Client: The target is a DUF2795 domain-containing protein from Methanobacterium, with this sequence: MRGGENLAQKRQKRFNVSPAQVEKSIKGTHFPAQKQDLIQRARENHANQDVLKVLENMPDKQFNSPVDISKAMGKM

The starting nanobody, numbered sequentially, is: QVQLQESGGGLVQAGGSLRLSCAASGGTSSIRAMAWFRQAPGKAREFAAGIFIRIGITDYEDSVKGRFTISRDNAKNTMYLQMNSLKPEDTAVYYCAARAPNKPLNLDDESQYDYWGKGTQVTVSS

Predicted starting complex, target first:
Amino acid sequence: MRGGENLAQKRQKRFNVSPAQVEKSIKGTHFPAQKQDLIQRARENHANQDVLKVLENMPDKQFNSPVDISKAMGKM
Amino acid sequence: QVQLQESGGGLVQAGGSLRLSCAASGGTSSIRAMAWFRQAPGKAREFAAGIFIRIGITDYEDSVKGRFTISRDNAKNTMYLQMNSLKPEDTAVYYCAARAPNKPLNLDDESQYDYWGKGTQVTVSS
Repeated sequence: MRGGENLAQKRQKRFNVSPAQVEKSIKGTHFPAQKQDLIQRARENHANQDVLKVLENMPDKQFNSPVDISKAMGKM
Repeated sequence: QVQLQESGGGLVQAGGSLRLSCAASGGTSSIRAMAWFRQAPGKAREFAAGIFIRIGITDYEDSVKGRFTISRDNAKNTMYLQMNSLKPEDTAVYYCAARAPNKPLNLDDESQYDYWGKGTQVTVSS
């Protein structure tokens, strides 16, 4: 919220998104879920922009479990 | 089985530009990411730029960000590196690399790349 974001000098960050980060970002999702449901949950869970980019690039389909998400990431 | 062929290297004055190409052939439907790594004399090979082929997400080493642009022509199975505002420290052998699916979603880990080109020399003089 207030002070935490401004305290550290930032190195430029490289794109690095793990399956664990994506799974954490969508924690609490009820399956089956659509792509937009995953994105909305990730925003509510304060996922970073790179995680959101991964989710935005998921196929536009119904996801029946977290395994479907991991499989989609592997195909990227 | 996948073969990568770099081209476009050469000698250029500082401040100049070059465009590198990497043509991919053989089994290319399984490639999901491609990248350029570079190795200056006496130094370890380092990541310069990478791209996820299907989704178009790119990443760059800090020292080249804003000067280098990676892109891909899907129809030709060819990746490009547009290098602008070249500096003497950009002098290196530039390698094209490609990797299969089911890898972590970071582009800068050399160990994740399965296929490598022979490299092309870029020399930037003052």

Consultant: Every structure and binding outcome here is computed from modelled complexes rather than measured.

Client: In terms of predicted binding, is the nanobody mutation R32H an improvement or a regression?

Consultant: A regression, so the starting design remains the parent. In CDR1, R32 hydrogen-bonds to the target's K75 backbone and rests against M76. With histidine, the complex has no reliable placement. The shorter side chain probably cannot reach that backbone.

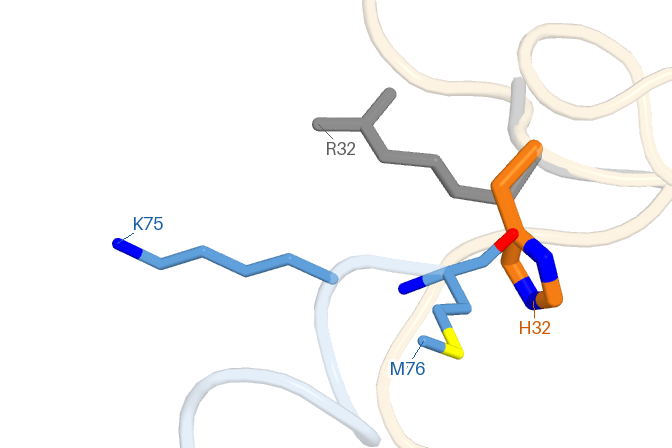
R32H overlaid on the parent's pose, with the old side chain gray, the new one orange and target residues K75 and M76 blue. Throughout, dashed lines are the polar contacts of just the one model drawn; some don't hold up in repeat predictions, and the text doesn't count them.

Client: I'm curious whether I55L is expected to hold the target more firmly than the parent does.

Consultant: No, far less firmly. I55, in CDR2, lies against the target's N57 and M76, while the leucine design has no dependable pose. Leucine is equally large and hydrophobic but branches farther from the backbone, so shape seems to matter.

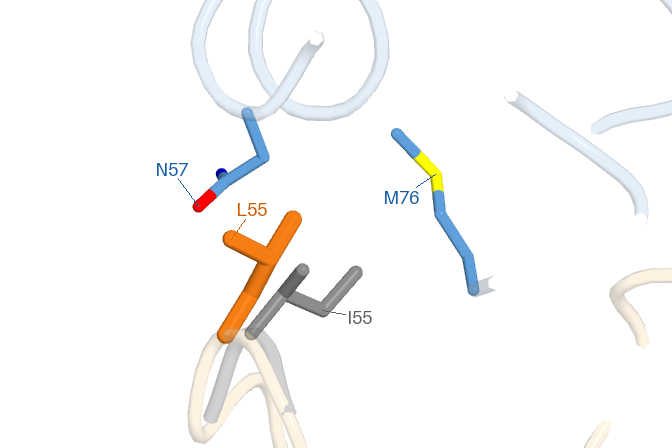
I55L overlaid on the parent's pose, beside target N57 and M76.

Client: Does N106D make the modelled binder stickier?

Consultant: No, much less sticky. N106, in CDR3, nestles against the target's N16, and with aspartate the docking becomes uncertain. The shape hardly changes, which suggests that the added charge or the lost amide donor is costly.

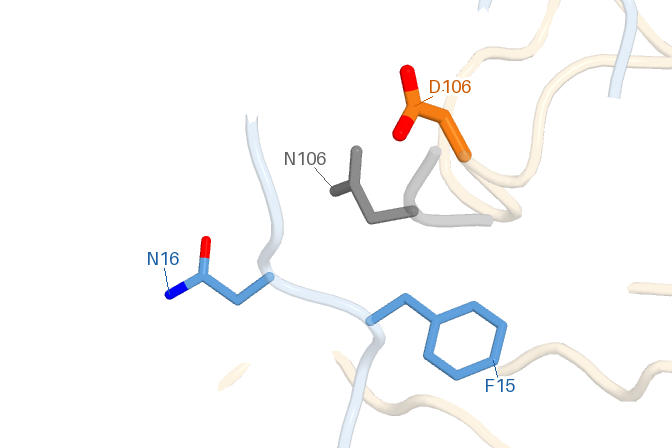
N106D with target F15 and N16.

Client: Is I55H a predicted gain or loss against the parent?

Consultant: A large loss. Isoleucine's packing against target N57 and M76 gives way to an unresolved binding mode. A flat, polar ring is probably a poor substitute for a branched hydrocarbon beside methionine.

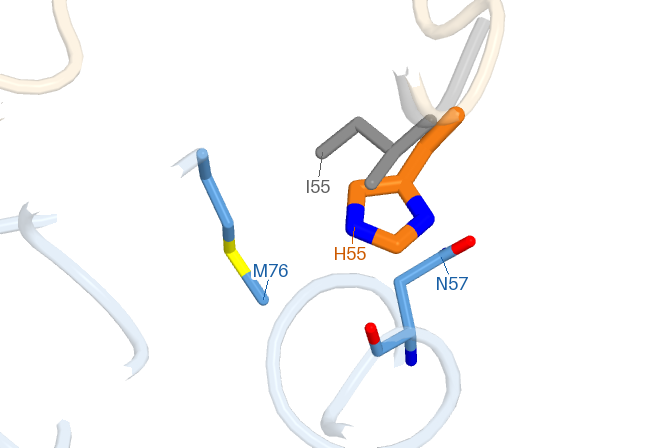
I55H placed on the parent's pose, near target N57 and M76.

Client: Would I57L be expected to tighten the grip?

Consultant: No, it should loosen it greatly. I57, in CDR2, touches the target's F15 and K53, but the leucine design cannot be placed with confidence. As at position 55, moving the branch point may spoil a close fit.

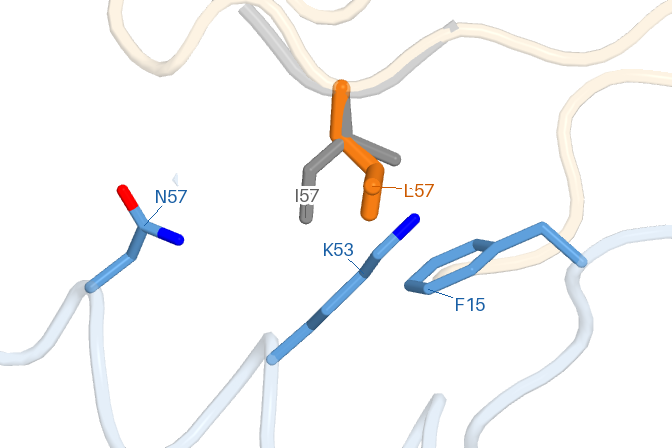
I57L superimposed on the parent's pose, with target F15, K53 and N57.

Client: Is the binder predicted to be stickier with R32K?

Consultant: No, far less sticky. The model no longer settles on a pose, so arginine's contacts with target K75 and M76 have no clear replacement. Keeping the positive charge is not enough. Arginine's reach and broad hydrogen-bonding tip may be what count.

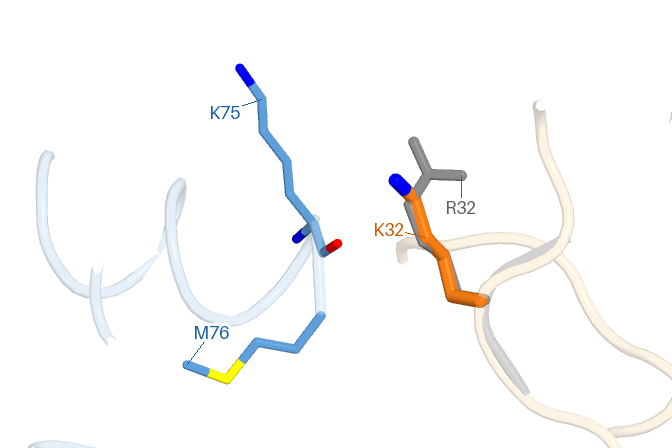
R32K laid onto the parent's pose, beside target K75 and M76.

Client: Does D59K improve or worsen computed binding?

Consultant: It worsens it sharply. D59, in CDR2, lies against the target's R14 and F15 and hydrogen-bonds to the F15 backbone. The lysine design has no trustworthy pose. Lysine cannot accept that hydrogen bond, and it probably repels R14.

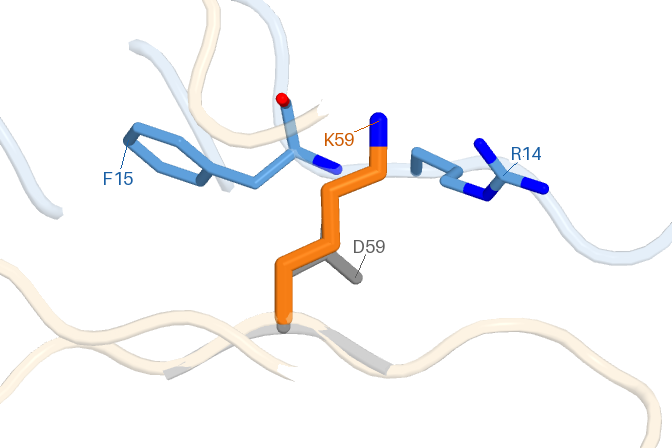
D59K overlaid on the parent's pose, with target R14 and F15.

Client: I'd like to know whether I57K gives a firmer predicted hold.

Consultant: No, a much weaker one. Isoleucine sits against target F15 and K53, whereas lysine leaves the arrangement in doubt. It likely gives up compact hydrophobic packing while bringing a like charge toward K53.

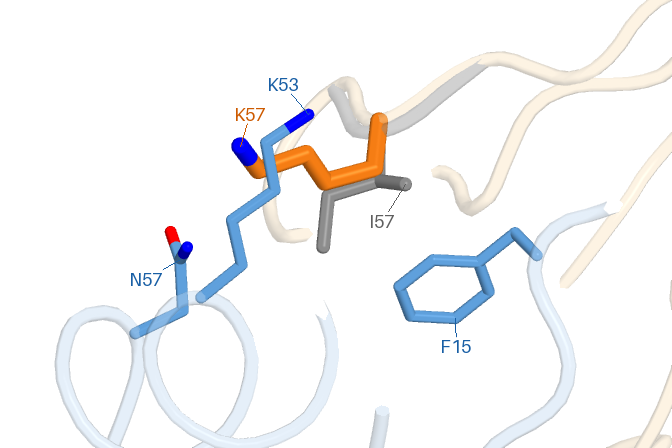
I57K placed on the parent's pose, near target F15, K53 and N57.

Client: Should D59S make the binder stickier?

Consultant: No, it is predicted to be far less sticky. Aspartate's contacts with target R14 and F15 disappear into an uncertain pose. Serine adds no positive charge, so repulsion alone cannot explain both results here. The carboxylate itself seems important, suiting both a backbone donor and a neighboring arginine.

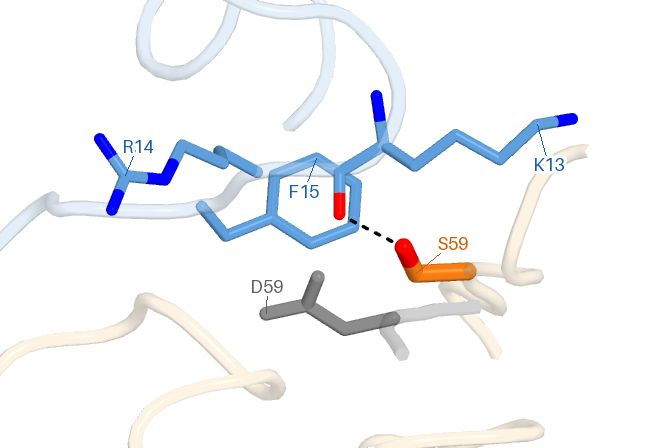
D59S with target K13, R14 and F15.

Client: For modelled binding, is I57Y a step forward or back?

Consultant: A long step back. Tyrosine might in principle stack with the target's F15, but no convincing complex emerges to replace isoleucine's fit against F15 and K53. With leucine and lysine also faring badly, this site appears to select for isoleucine's particular shape.

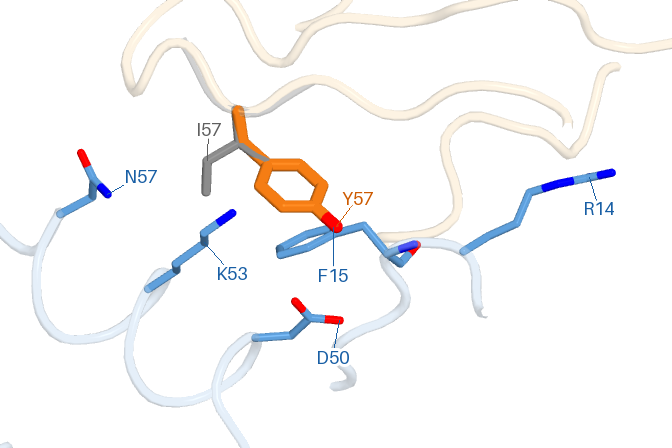
I57Y laid onto the parent's pose, with target R14, F15, D50, K53 and N57.

Client: Does L107V leave the target more firmly bound in the predictions?

Consultant: No, less firmly. L107, in CDR3, only grazes the target's F15, yet the valine design has no reliable pose. So light a contact hardly explains the loss. Leucine may help support its own loop.

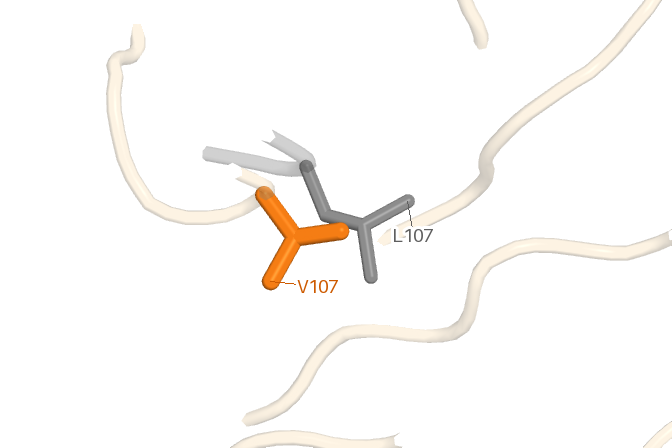
L107V, with no target residue close enough to draw.

Client: Is I55V expected to be stickier than the parent?

Consultant: No, less sticky, and its placement is uncertain. The drop is smaller than with leucine or histidine, perhaps because valine keeps isoleucine's branching near the backbone. Being a carbon short, it may still underfill the space against target N57 and M76.

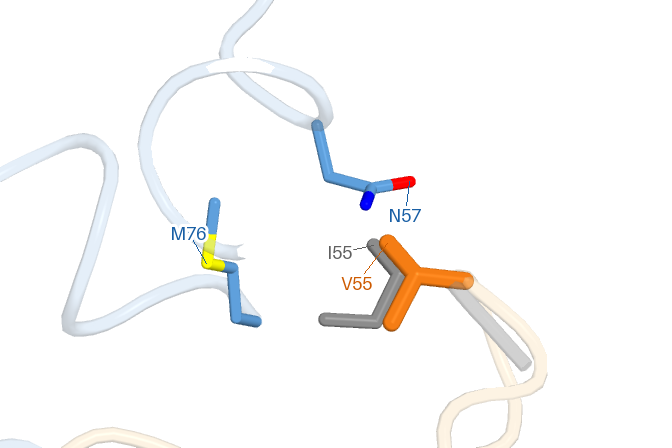
I55V superimposed on the parent's pose, beside target N57 and M76.

Client: Is F52P a predicted improvement or a regression?

Consultant: A severe regression. F52, in CDR2, presses against the target's F15, and with proline the docking is unresolved. Proline removes the aromatic ring and constrains the backbone, and either could be responsible.

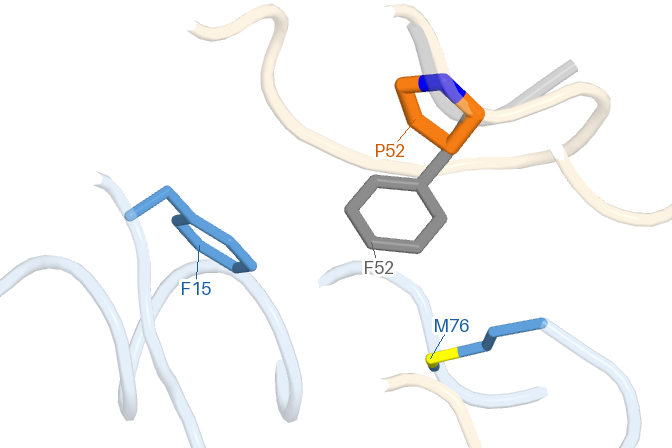
F52P overlaid on the parent's pose, with target F15 and M76.

Client: I'm curious whether D114N strengthens the modelled hold.

Consultant: Yes, it does, and this design becomes the parent. Neither residue at this CDR3 position touches the target consistently, but contacts shift elsewhere. The binder's K103 now meets target P19 and hydrogen-bonds to S70, including its backbone. The binder's N102 loses its packing and backbone hydrogen bond with target G74, and L105 stops packing against target V17. Removing the charge may let the loop settle differently.

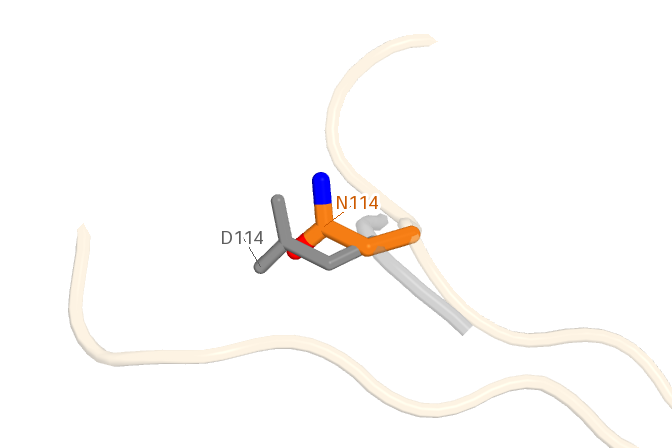
D114N, with no target residue near enough to show.

Client: Does P104I add predicted stickiness to this new parent?

Consultant: Yes, it is stickier, so P104I is carried forward with D114N. In CDR3, proline rests against the target's N16 and S18, while isoleucine only brushes N16, V17, S18 and P19. The binder's K103 also loses its hydrogen bonds to target S70. These contacts don't account for the gain, though releasing proline's backbone constraint might help.

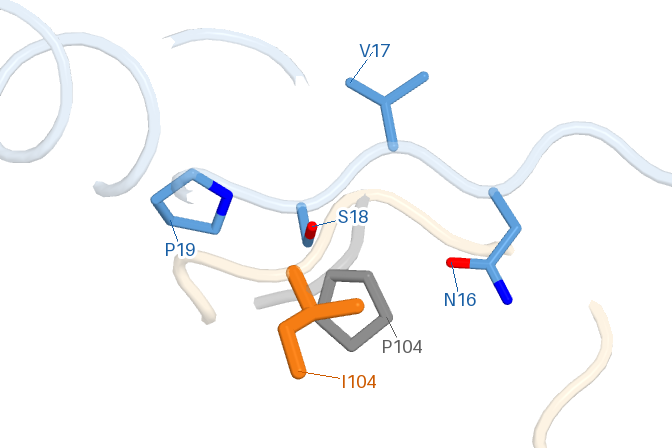
P104I with target N16, V17, S18 and P19.

Client: Does Q112M raise or lower computed binding?

Consultant: It raises it, and Q112M joins the parent. Neither glutamine nor methionine makes a lasting target contact from this CDR3 position, so the interface offers no explanation. An effect within the nanobody is possible.

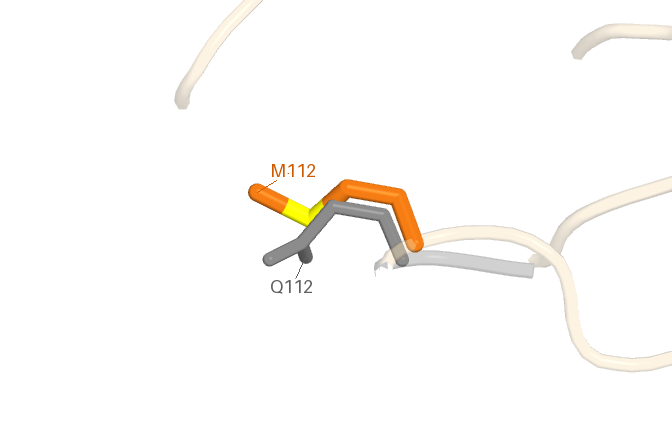
Q112M, with no target residue close enough to appear.

Client: Would P101A be expected to hold the target more firmly?

Consultant: No, far less firmly, so proline stays. Both residues just skim the target's G74 from CDR3. With that contact unchanged, I suspect that proline's rigidity helps set the loop's shape. Replacing a proline can evidently go either way within one loop.

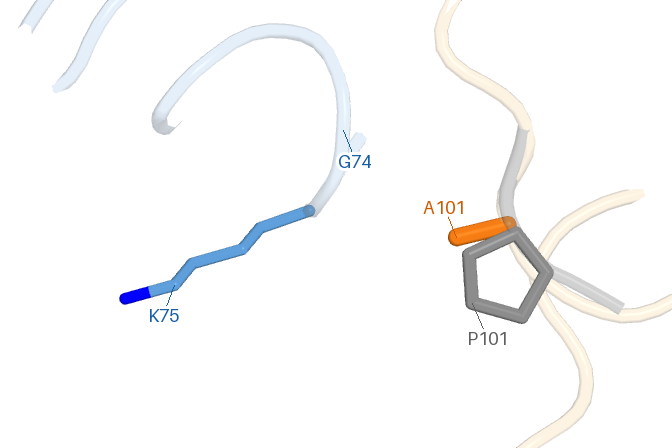
P101A beside target G74 and K75.

Client: Does L105F make the binder stickier in the model?

Consultant: No, much less sticky. In the parent's CDR3, L105 tucks against the target's V54, M73 and M76 and forms a backbone-to-backbone hydrogen bond with V17. Phenylalanine yields no credible pose. Its larger, rigid ring probably overfills this hydrophobic site.

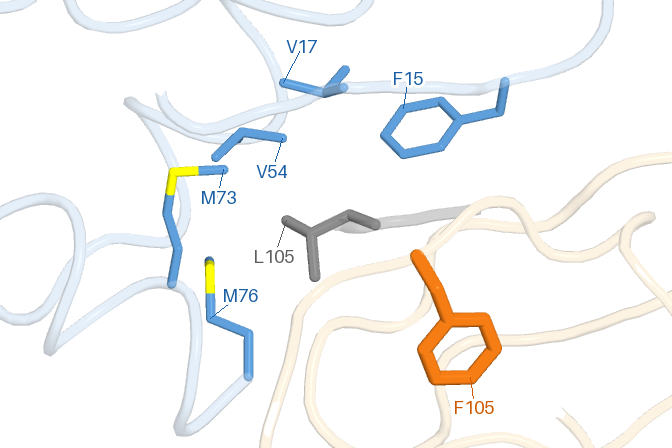
L105F laid onto the parent's pose, among target F15, V17, V54, M73 and M76.

Client: Is I104W a gain or a loss in predicted binding?

Consultant: A loss, so isoleucine stays. In place of isoleucine's light touches on target N16, V17 and P19, tryptophan hydrogen-bonds to N16 and lies against S18. The binder's K103 regains a hydrogen bond to target S70 but loses its packing against P19. The bulky ring may shift the loop unfavorably, and the added hydrogen bonds do not translate into a better design.

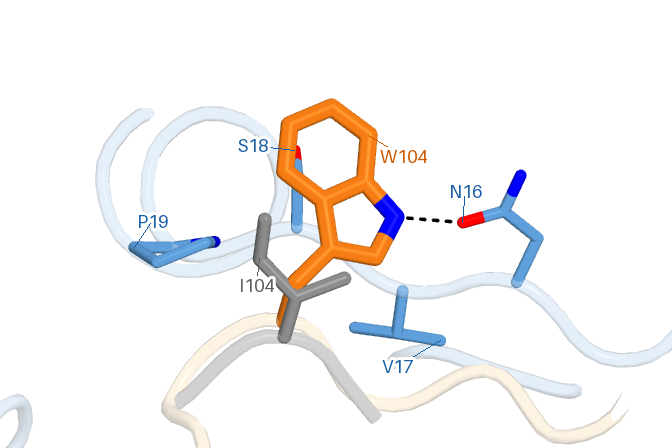
I104W with target N16, V17, S18 and P19.

Client: Which design is best overall?

Consultant: The one combining D114N, P104I and Q112M. Its modelled interface is confident, and its predicted binding is far better than the starting design's. Its sequence is: QVQLQESGGGLVQAGGSLRLSCAASGGTSSIRAMAWFRQAPGKAREFAAGIFIRIGITDYEDSVKGRFTISRDNAKNTMYLQMNSLKPEDTAVYYCAARAPNKILNLDDESMYNYWGKGTQVTVSS

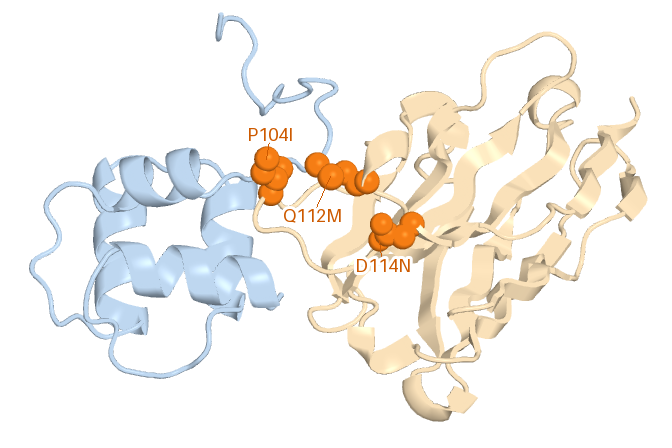
The whole final complex, with the target pale blue, the binder pale orange and side chains that differ from the start as orange spheres.

Client: What does this target want from a binder?

Consultant: The predictions favor closely fitted hydrophobic side chains: F52 and I57 against the target's F15, I55 against its N57 and M76, and leucine at 105 against its V54, M73 and M76.

Around these, they favor arginine at 32 for the target's K75 backbone, aspartate at 59 for its F15 backbone and neutral asparagine at 106 beside its N16. In the final model, the binder's E61 and D108 form salt bridges with target R14, and F47 lies against it. The binder's R54 also bonds to the K75 backbone, K103 meets target P19 and S70, and D62 meets target Q12, although none of these positions is tested by mutation.

The predictions argue against even conservative swaps at 32, 55, 57 and 106, against losing the acid at 59, and against bulky rings at 104 or 105. P101 and L107 are best kept despite their faint contacts. The computed gains come from I104, M112 and N114, CDR3 residues that touch the target lightly or have no steady contact with it.